# A nanobody against a rhodanese-like protein, substitution by substitution

The starting design was a nanobody modeled against a rhodanese-like domain-containing protein from Flavobacteriaceae, with all three of its CDR loops touching the target. The structures were computed, and every effect on binding described here is a prediction drawn from them, not a measurement.

Target sequence: MSFLSSLFGINTKKNKAITSLNANQFKTAIATKNVQLLDVRTVSEFKSGHIKGAKNIDSFSSAFNSEIEKLDKQKAVYVYCKSGVRSKQSAKKLAAVGFTEIYNLKHGLLSYK

Starting nanobody: QVQLVESGGGPVEAGGSLRLSCAASGRTFNLLFMAWFRQAPGKEREFLSVLNLINGSASIADSVKGRFTMSRDPAKITVYLQMNGLKPEDTAVYYCAARELGFYGAYTYKDGYGDWGQGTQVTVSS

This is the structural model for those sequences.
Amino acid sequence: MSFLSSLFGINTKKNKAITSLNANQFKTAIATKNVQLLDVRTVSEFKSGHIKGAKNIDSFSSAFNSEIEKLDKQKAVYVYCKSGVRSKQSAKKLAAVGFTEIYNLKHGLLSYK
Amino acid sequence: QVQLVESGGGPVEAGGSLRLSCAASGRTFNLLFMAWFRQAPGKEREFLSVLNLINGSASIADSVKGRFTMSRDPAKITVYLQMNGLKPEDTAVYYCAARELGFYGAYTYKDGYGDWGQGTQVTVSS
């Protein structure tokens, strides 16, 4: 591994905070009370249907960073989108601001019954 | 219901090494973390290391970094704690702990784990 491995080493610390869960694992994890569940899709997508109890914070909104700062960083956070791409990117932002237990829905709502 | 069984403890001379094992059995499909803690006489349980069984990452407490290494058997749910350069101050009961998906609490504290082994004694003589 080379100079680029150094850059990936920086990302390794943030990756430790992020766990990608399949649909069954995600359902199991969020079945408990008082979970921080984020839908990072657009408002339009959220209104068309979403996981019960989710709070909508659009990942492309200029307010995204300020909205996630309002969350409890000492608690686990669960994030999802349609395909898993936006939510994985959002998970990296959550890790950067100090969340240490971040759970991403692998493959998003497309995999979620 | 996860059952955790530690092994590999015992007496060892200062500067020596031990490898602890913890085998998980029962309903293990929802396991997220397996961790090592220790408890010296009169002290609280101290976090040593954790392995995330889903993303494969491990973390080691600063107090034992460089001396202790955590790993797992890739074929089964068994984790190991390799302890090198042992000191009398490492004398403690060593506990394996497990945490399922959805469990509350920080993973560096005992309250972040719902399943515990019985512990294995490590005694380091000078």

Residues are numbered sequentially along each chain, without an antibody numbering scheme. In CDR1, Leu32 rested against target Tyr103 and Phe33 against target Glu101, both strand residues. CDR2 followed an earlier stretch of the target chain: Asn52 hydrogen-bonded to Thr19, Ile54 leaned on the same threonine, and Asn55 bonded to the backbone of Ile18. Beside them, Ser57 lay against target Lys16, which also hydrogen-bonded to the backbone of the nanobody's Ala58.

In CDR3, Arg99 formed a salt bridge with target Glu101, and Tyr107 touched that glutamate too. The nanobody's Leu101 sat against target Leu21 and Gln25, while Tyr104 hydrogen-bonded to the backbone of target Lys33.

Each variant was built on the running best and compared with it. Substitutions always refer to the nanobody.

## Around target Glu101 and the neighboring loops

The first variant changed Phe33 to Lys in CDR1, and computed binding went up. The phenylalanine had held a nonpolar ring against target Glu101, whereas the lysine formed a salt bridge with it. Giving the carboxylate a complementary charge probably explained the gain. This variant became the running best.

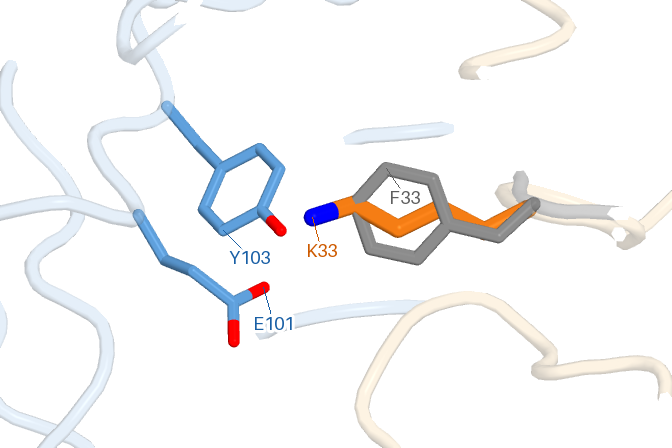
Phe33 to Lys beside target Glu101 and Tyr103, with the old side chain in gray, the new one in orange and target residues in blue. Throughout, dashed lines are the polar contacts of just the one model drawn; the description keeps to bonds found in a majority of the models.

Combining Ile54 to Val, Arg99 to Glu and Gly102 to Ser made the nanobody far less likely to bind, by the model. No reliable placement on the target emerged. Glutamate at 99 replaced a salt-bridge partner of target Glu101 with a like charge, an obvious suspect. However, valine also shortened the side chain resting on target Thr19, and serine added bulk where glycine had skimmed target Ala29, Thr32 and Tyr78.

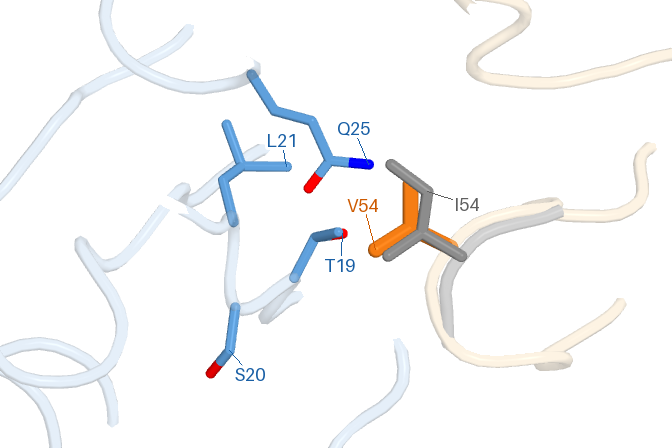
Ile54 to Val, with the variant overlaid on the earlier design's pose, near target Thr19, Ser20, Leu21 and Gln25.

Phe29 to Ser, in CDR1, left computed binding about the same. Neither residue kept a stable contact with the target, so the interface apparently had little use for the ring. The running best was unchanged.

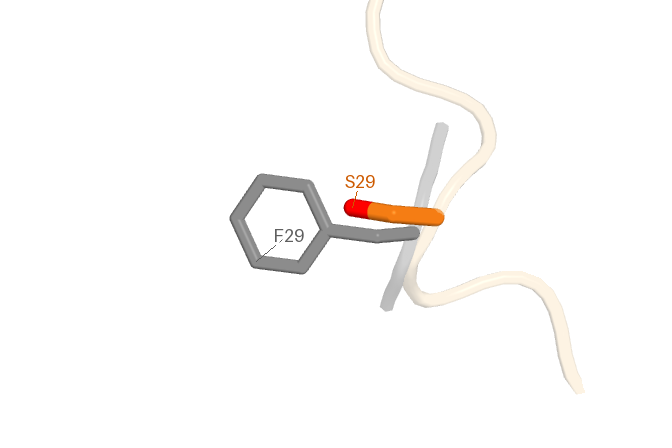
Phe29 to Ser, with no target residue near enough to be drawn.

With Asn30 to Tyr, Ser57 to Ala and Ser59 to Gln together, computed binding fell sharply. Tyr30 settled against target Thr28, which the asparagine had only grazed. Ala57 stayed against target Lys16, and Gln59 pressed more closely on that lysine than the serine had. These contacts did not explain the drop, and they showed that more contact need not mean a better prediction.

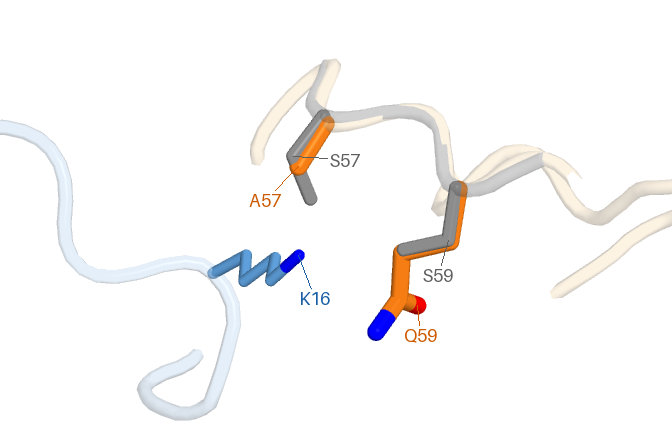
Ser57 to Ala and Ser59 to Gln beside target Lys16.

The variant carrying Leu32 to Ile, Lys33 to Gly and Arg99 to Lys was much less likely to bind, by the model. Ile32 still met target Tyr103, and Lys99 preserved the salt bridge to target Glu101. Gly33, however, had no side chain to reach the glutamate, and the nanobody's Tyr107 lost contact with it as well. Removing the charge at 33 was the likeliest cause, although it was not tested alone.

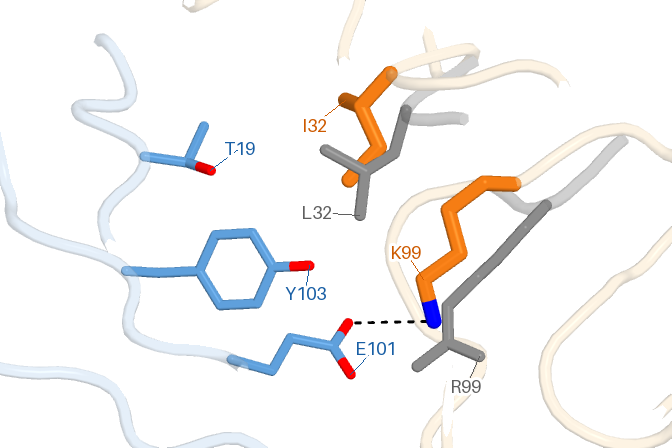
Leu32 to Ile and Arg99 to Lys, with target Thr19, Glu101 and Tyr103.

## Along the target's Ile18 and Thr19

Asn55 to Arg, Arg99 to Glu and Gly105 to Ile sent computed binding steeply down. The model could not settle on a bound arrangement. The asparagine that had bonded to the target's Ile18 backbone was gone, and position 99 again carried the same charge as target Glu101. Isoleucine also added a branched side chain where glycine had lightly touched that glutamate. Any of these could have contributed.

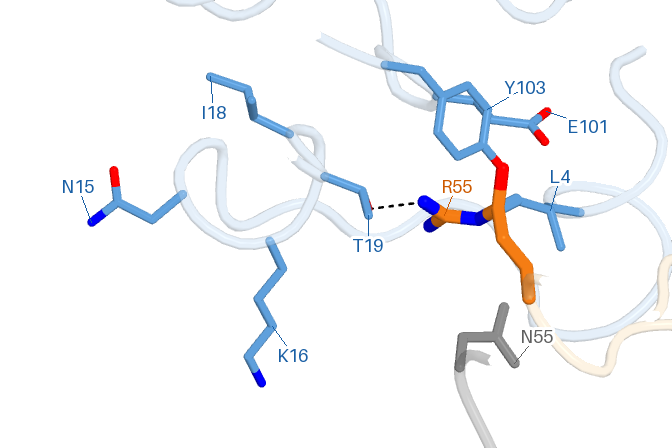
Asn55 to Arg among target residues including Lys16, Ile18 and Thr19.

On its own, Asn55 to Pro made binding far less likely, by the model. Again there was no dependable docked structure. Proline cannot supply the hydrogen bond that asparagine had made to the target's Ile18 backbone, and its ring restricts the shape of a loop. This single substitution suggested that CDR2 depended on the bond, the local conformation, or both.

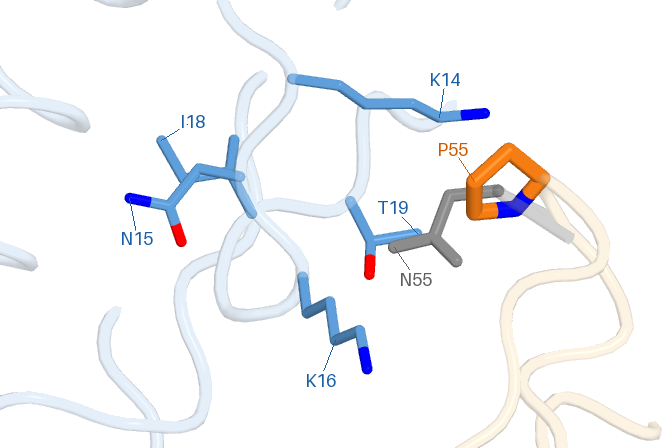
Asn55 to Pro, with the variant overlaid on the earlier design's pose, near target Lys16, Ile18 and Thr19.

## CDR3 and the rim of the site

Computed binding rose when Phe29 to Ser was joined by Tyr104 to Asp and Asp111 to Ser. Positions 29 and 111 had no lasting target contact before or after. Tyr104, despite its hydrogen bond in the starting design, had none in the running best either, while Asp104 brushed target Lys75 and Ala76. A negative charge near that lysine may have helped, but the contact was faint and the substitutions came together. All three were carried forward in the new running best.

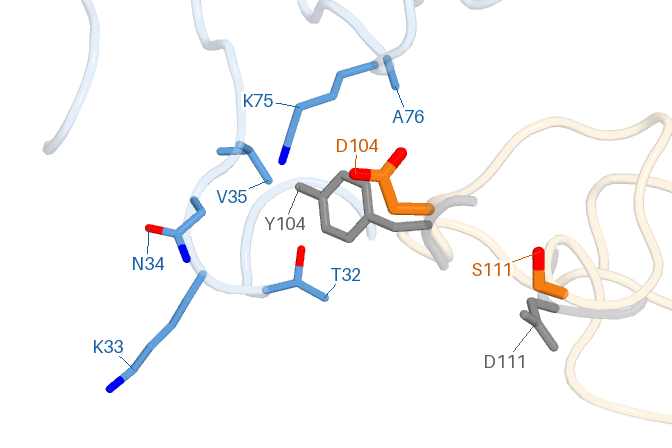
Tyr104 to Asp and Asp111 to Ser, with target residues including Lys33, Lys75 and Ala76.

Ile54 to Leu, Ser57 to Lys and Leu101 to Phe brought a large fall in computed binding. The nanobody no longer had a well-defined position on the target. Its Leu101 had fitted against target Leu21, Gln25 and Ala29, where a rigid ring may have been too large. Lys57 also put a positive charge at a position facing target Lys16, and Leu54 altered the shape offered to target Thr19. Their effects could not be separated.

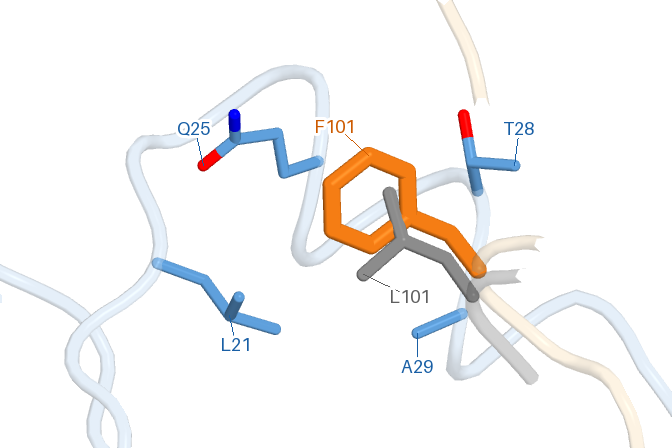
Leu101 to Phe beside target Leu21, Gln25, Thr28 and Ala29.

A variant confined to CDR2, with Ile54 to Tyr, Ser57 to Gln and Ala58 to Asp, was also far less likely to bind, by the model. Tyr54 spread from target Thr19 onto Leu21 and Gln25, Gln57 moved from target Lys16 to Lys14, and Asp58 kept the backbone hydrogen bond to Lys16. Asn55 lost a hydrogen bond to target Thr19 that it had made in the running best. In CDR3, Asp104 gained a bond to the target's Ala76 backbone and Tyr107 settled on target Thr100. Larger side chains may have disturbed the seating of CDR2, but these mixed changes gave no clear explanation.

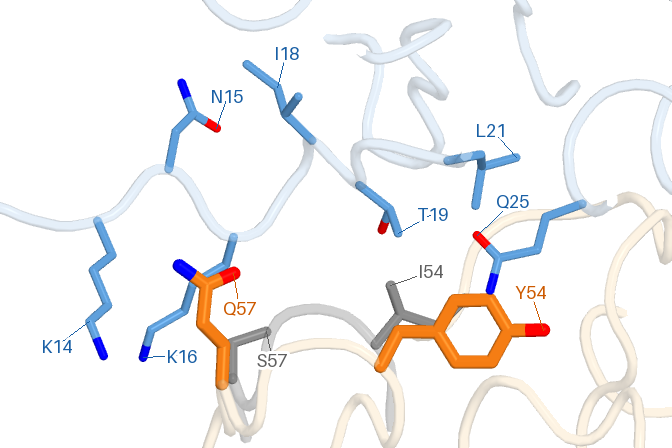
Ile54 to Tyr and Ser57 to Gln, with target residues including Lys14, Lys16, Thr19, Leu21 and Gln25.

Changing Tyr107 to Asp made no appreciable difference to computed binding. The tyrosine had been only loosely in touch with target Thr100 and Glu101. Aspartate placed a like charge near the glutamate, while the nanobody's Ile54 gained contact with target Leu21. The repulsion was apparently mild or offset, and the substitution was not kept.

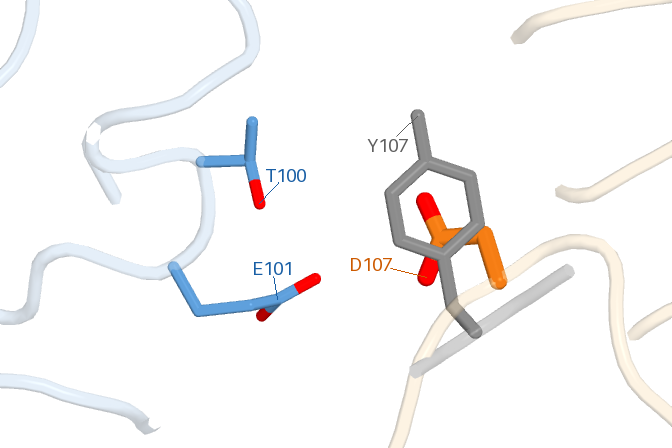
Tyr107 to Asp beside target Thr100 and Glu101.

Asn30 to Tyr, Asp104 to Gln and Tyr107 to Phe left the nanobody about as likely to bind, by the model. Tyr30 again lay against target Thr28, and Phe107 rested on target Glu101. Gln104 traded faint contacts with target Lys75 and Ala76 for equally faint ones with target Thr32, Lys33 and Val35. These peripheral positions seemed tolerant, and the running best stayed in place.

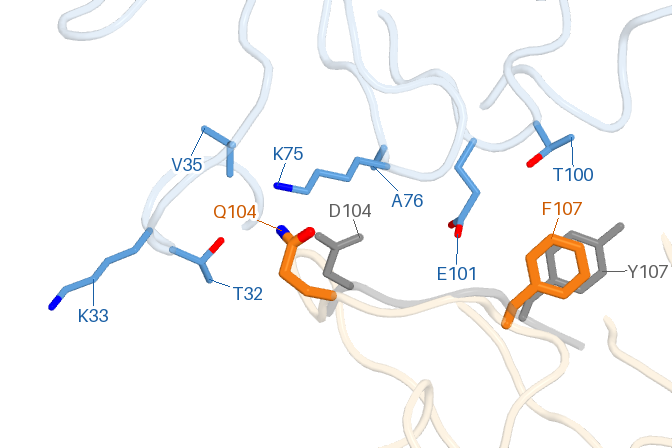
Asp104 to Gln and Tyr107 to Phe, with target residues including Thr32, Lys33, Lys75, Thr100 and Glu101.

## Facing the helix around target Thr28

Asn30 to Asp lowered computed binding. Both side chains merely grazed target Thr28, so the contacts offered no explanation. Because the two are nearly the same shape, the negative charge or the loss of the amide's hydrogen-bond donor may have been responsible.

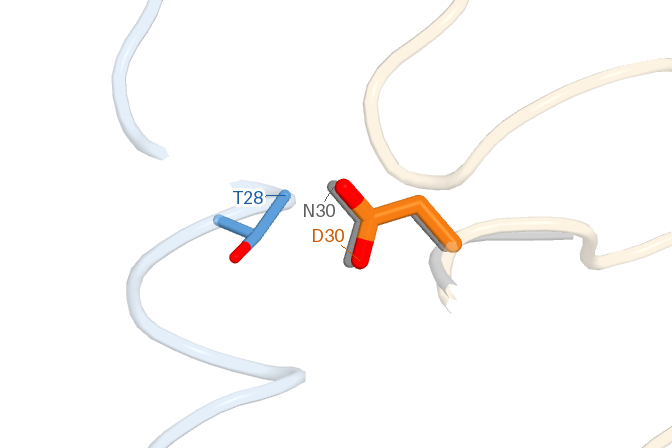
Asn30 to Asp beside target Thr28.

With Asn30 to Arg, Lys33 to Arg and Gly102 to Phe, computed binding dropped a long way. Arg30 lay against target Thr28 and Arg33 retained the salt bridge to target Glu101, but the nanobody shifted on the target. Where glycine had skimmed target Ala29, Thr32 and Tyr78, Phe102 only grazed Ala29. The ring may have lacked room and displaced the loop, though the arginines could not be ruled out.

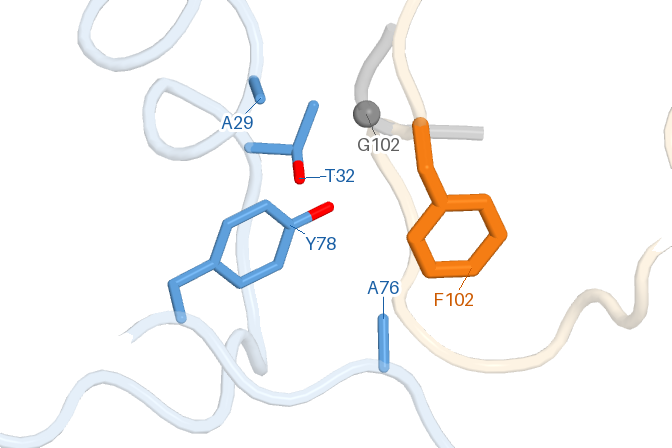
Gly102 to Phe, with target Ala29, Thr32, Ala76 and Tyr78.

## The flanks of CDR2 and CDR3

Computed binding held steady after Ser57 to Ala, Asp104 to Pro and Ser111 to Asp. Ala57 remained against target Lys16, Pro104 gave up the light contacts with target Lys75 and Ala76, and position 111 stayed out of contact. Meanwhile, Ala106 met target Gln74 and Tyr107 formed a backbone-to-backbone hydrogen bond with it, perhaps compensating. The variant was not adopted. With Ala57 and Tyr30 each now seen in a neutral variant, Gln59 became the main suspect in their earlier combination.

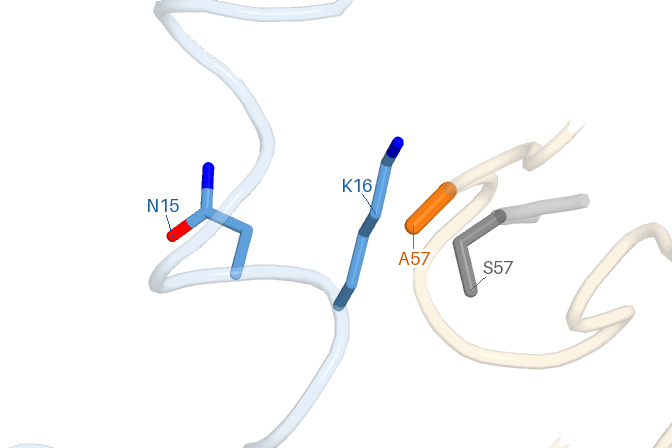
Ser57 to Ala beside target Asn15 and Lys16.

Asn52 to Lys, Asn55 to Tyr and Leu101 to Val made the nanobody much less likely to bind, by the model. No convincing complex was found. The substitutions removed the asparagines that had bonded to target Thr19 and the Ile18 backbone, and shortened the side chain reaching target Leu21, Gln25 and Ala29. Weakening both regions at once plausibly left too little to hold the nanobody in place.

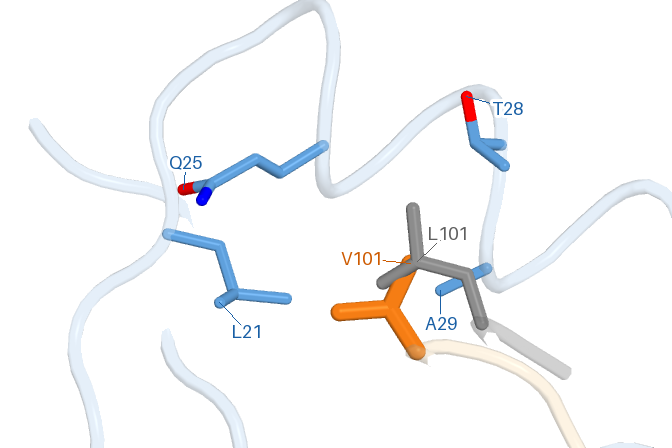
Leu101 to Val beside target Leu21, Gln25, Thr28 and Ala29.

For Ser57 to Ala, Arg99 to Lys and Thr108 to Tyr, computed binding went up. Tyr108 reached target Thr100, whereas the threonine had made no stable contact, and Lys99 maintained the salt bridge to target Glu101. Tyr107 also settled against Thr100 and hydrogen-bonded through its backbone to Glu101, while Asp104 bonded to the target's Ala76 backbone. In CDR2, Ala57 moved from target Lys16 to Lys14, and the bonds from Asn55 to target Thr19 and from Ala58 to target Lys16 were lost. A closer CDR3 fit may have outweighed those losses, although no single substitution could be credited. This became the running best.

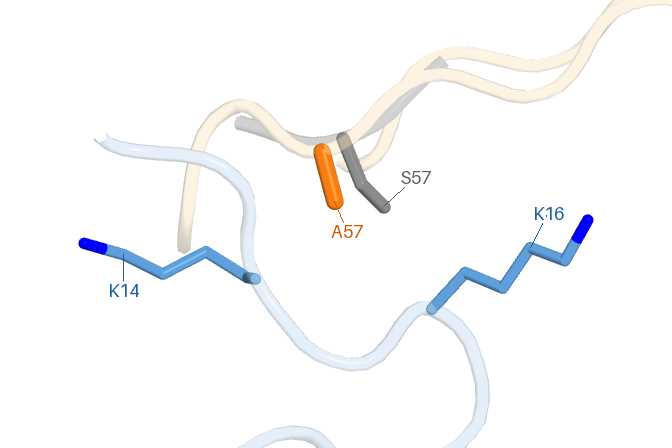
Ser57 to Ala beside target Lys14 and Lys16.

Gly102 to Ala, in CDR3, cut computed binding sharply. The new methyl group pressed against target Ala29 and Thr32, which glycine had only skimmed. Elsewhere, Lys99 lost its salt bridge to target Glu101, the nanobody's Leu101 left target Thr28, and Ala57 left target Lys14. Even a small side chain seemed to unseat the loop, through crowding or reduced backbone freedom, consistent with the variants carrying serine or phenylalanine here.

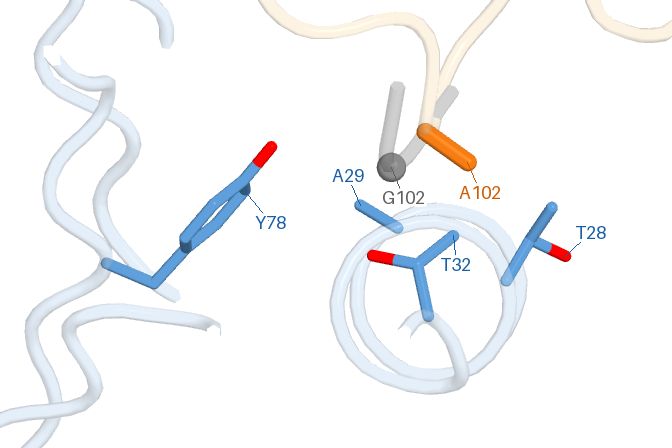
Gly102 to Ala, with target Thr28, Ala29, Thr32 and Tyr78.

## The resulting design

The best design overall carried Phe29 to Ser, Phe33 to Lys, Ser57 to Ala, Arg99 to Lys, Tyr104 to Asp, Thr108 to Tyr and Asp111 to Ser. By the model, it was far more likely to bind than the starting nanobody, and its interface was predicted with confidence.

Final nanobody: QVQLVESGGGPVEAGGSLRLSCAASGRTSNLLKMAWFRQAPGKEREFLSVLNLINGAASIADSVKGRFTMSRDPAKITVYLQMNGLKPEDTAVYYCAAKELGFDGAYYYKSGYGDWGQGTQVTVSS

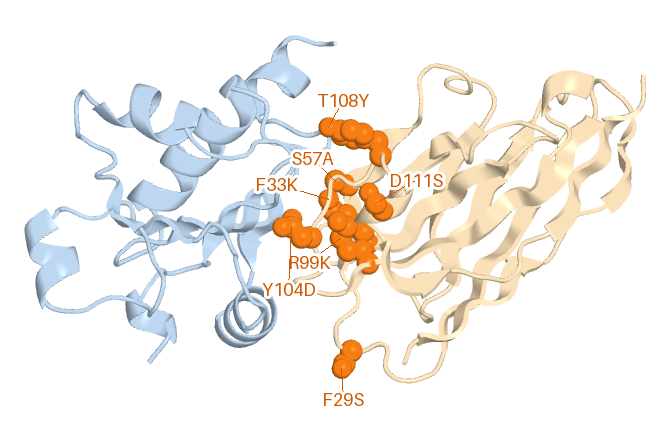
The whole final complex, with the target in pale blue, the nanobody in pale orange and side chains that differ from the start as orange spheres.

## What this target wants from a binder

The predictions favored positive side chains at nanobody positions 33 and 99, paired with target Glu101. Lysine at 33 was the only gain traced to a single substitution, and either lysine or arginine could make the bridge from 99. Beside them, Leu32 covered target Tyr103.

Along target Ile18 and Thr19, the predictions favored keeping the compact hydrogen-bonding side chains of Asn52 and Asn55, with nonpolar Ile54 and a small residue at 57. Against target Leu21 and the helix bearing Gln25, Thr28 and Ala29, they favored a medium-sized hydrophobic leucine at 101 followed by glycine at 102. At the more tolerant rim, the best design placed Asp104 by target Lys75 and Ala76, and Tyr107 and Tyr108 against target Thr100.

The clearest things to avoid, by the model, were proline at 55, a side chain at 102 and, less severely, aspartate at 30. Glutamate at 99, glycine at 33, replacements for Leu101 and bulkier CDR2 residues were also disfavored, though only ever in combination with other substitutions.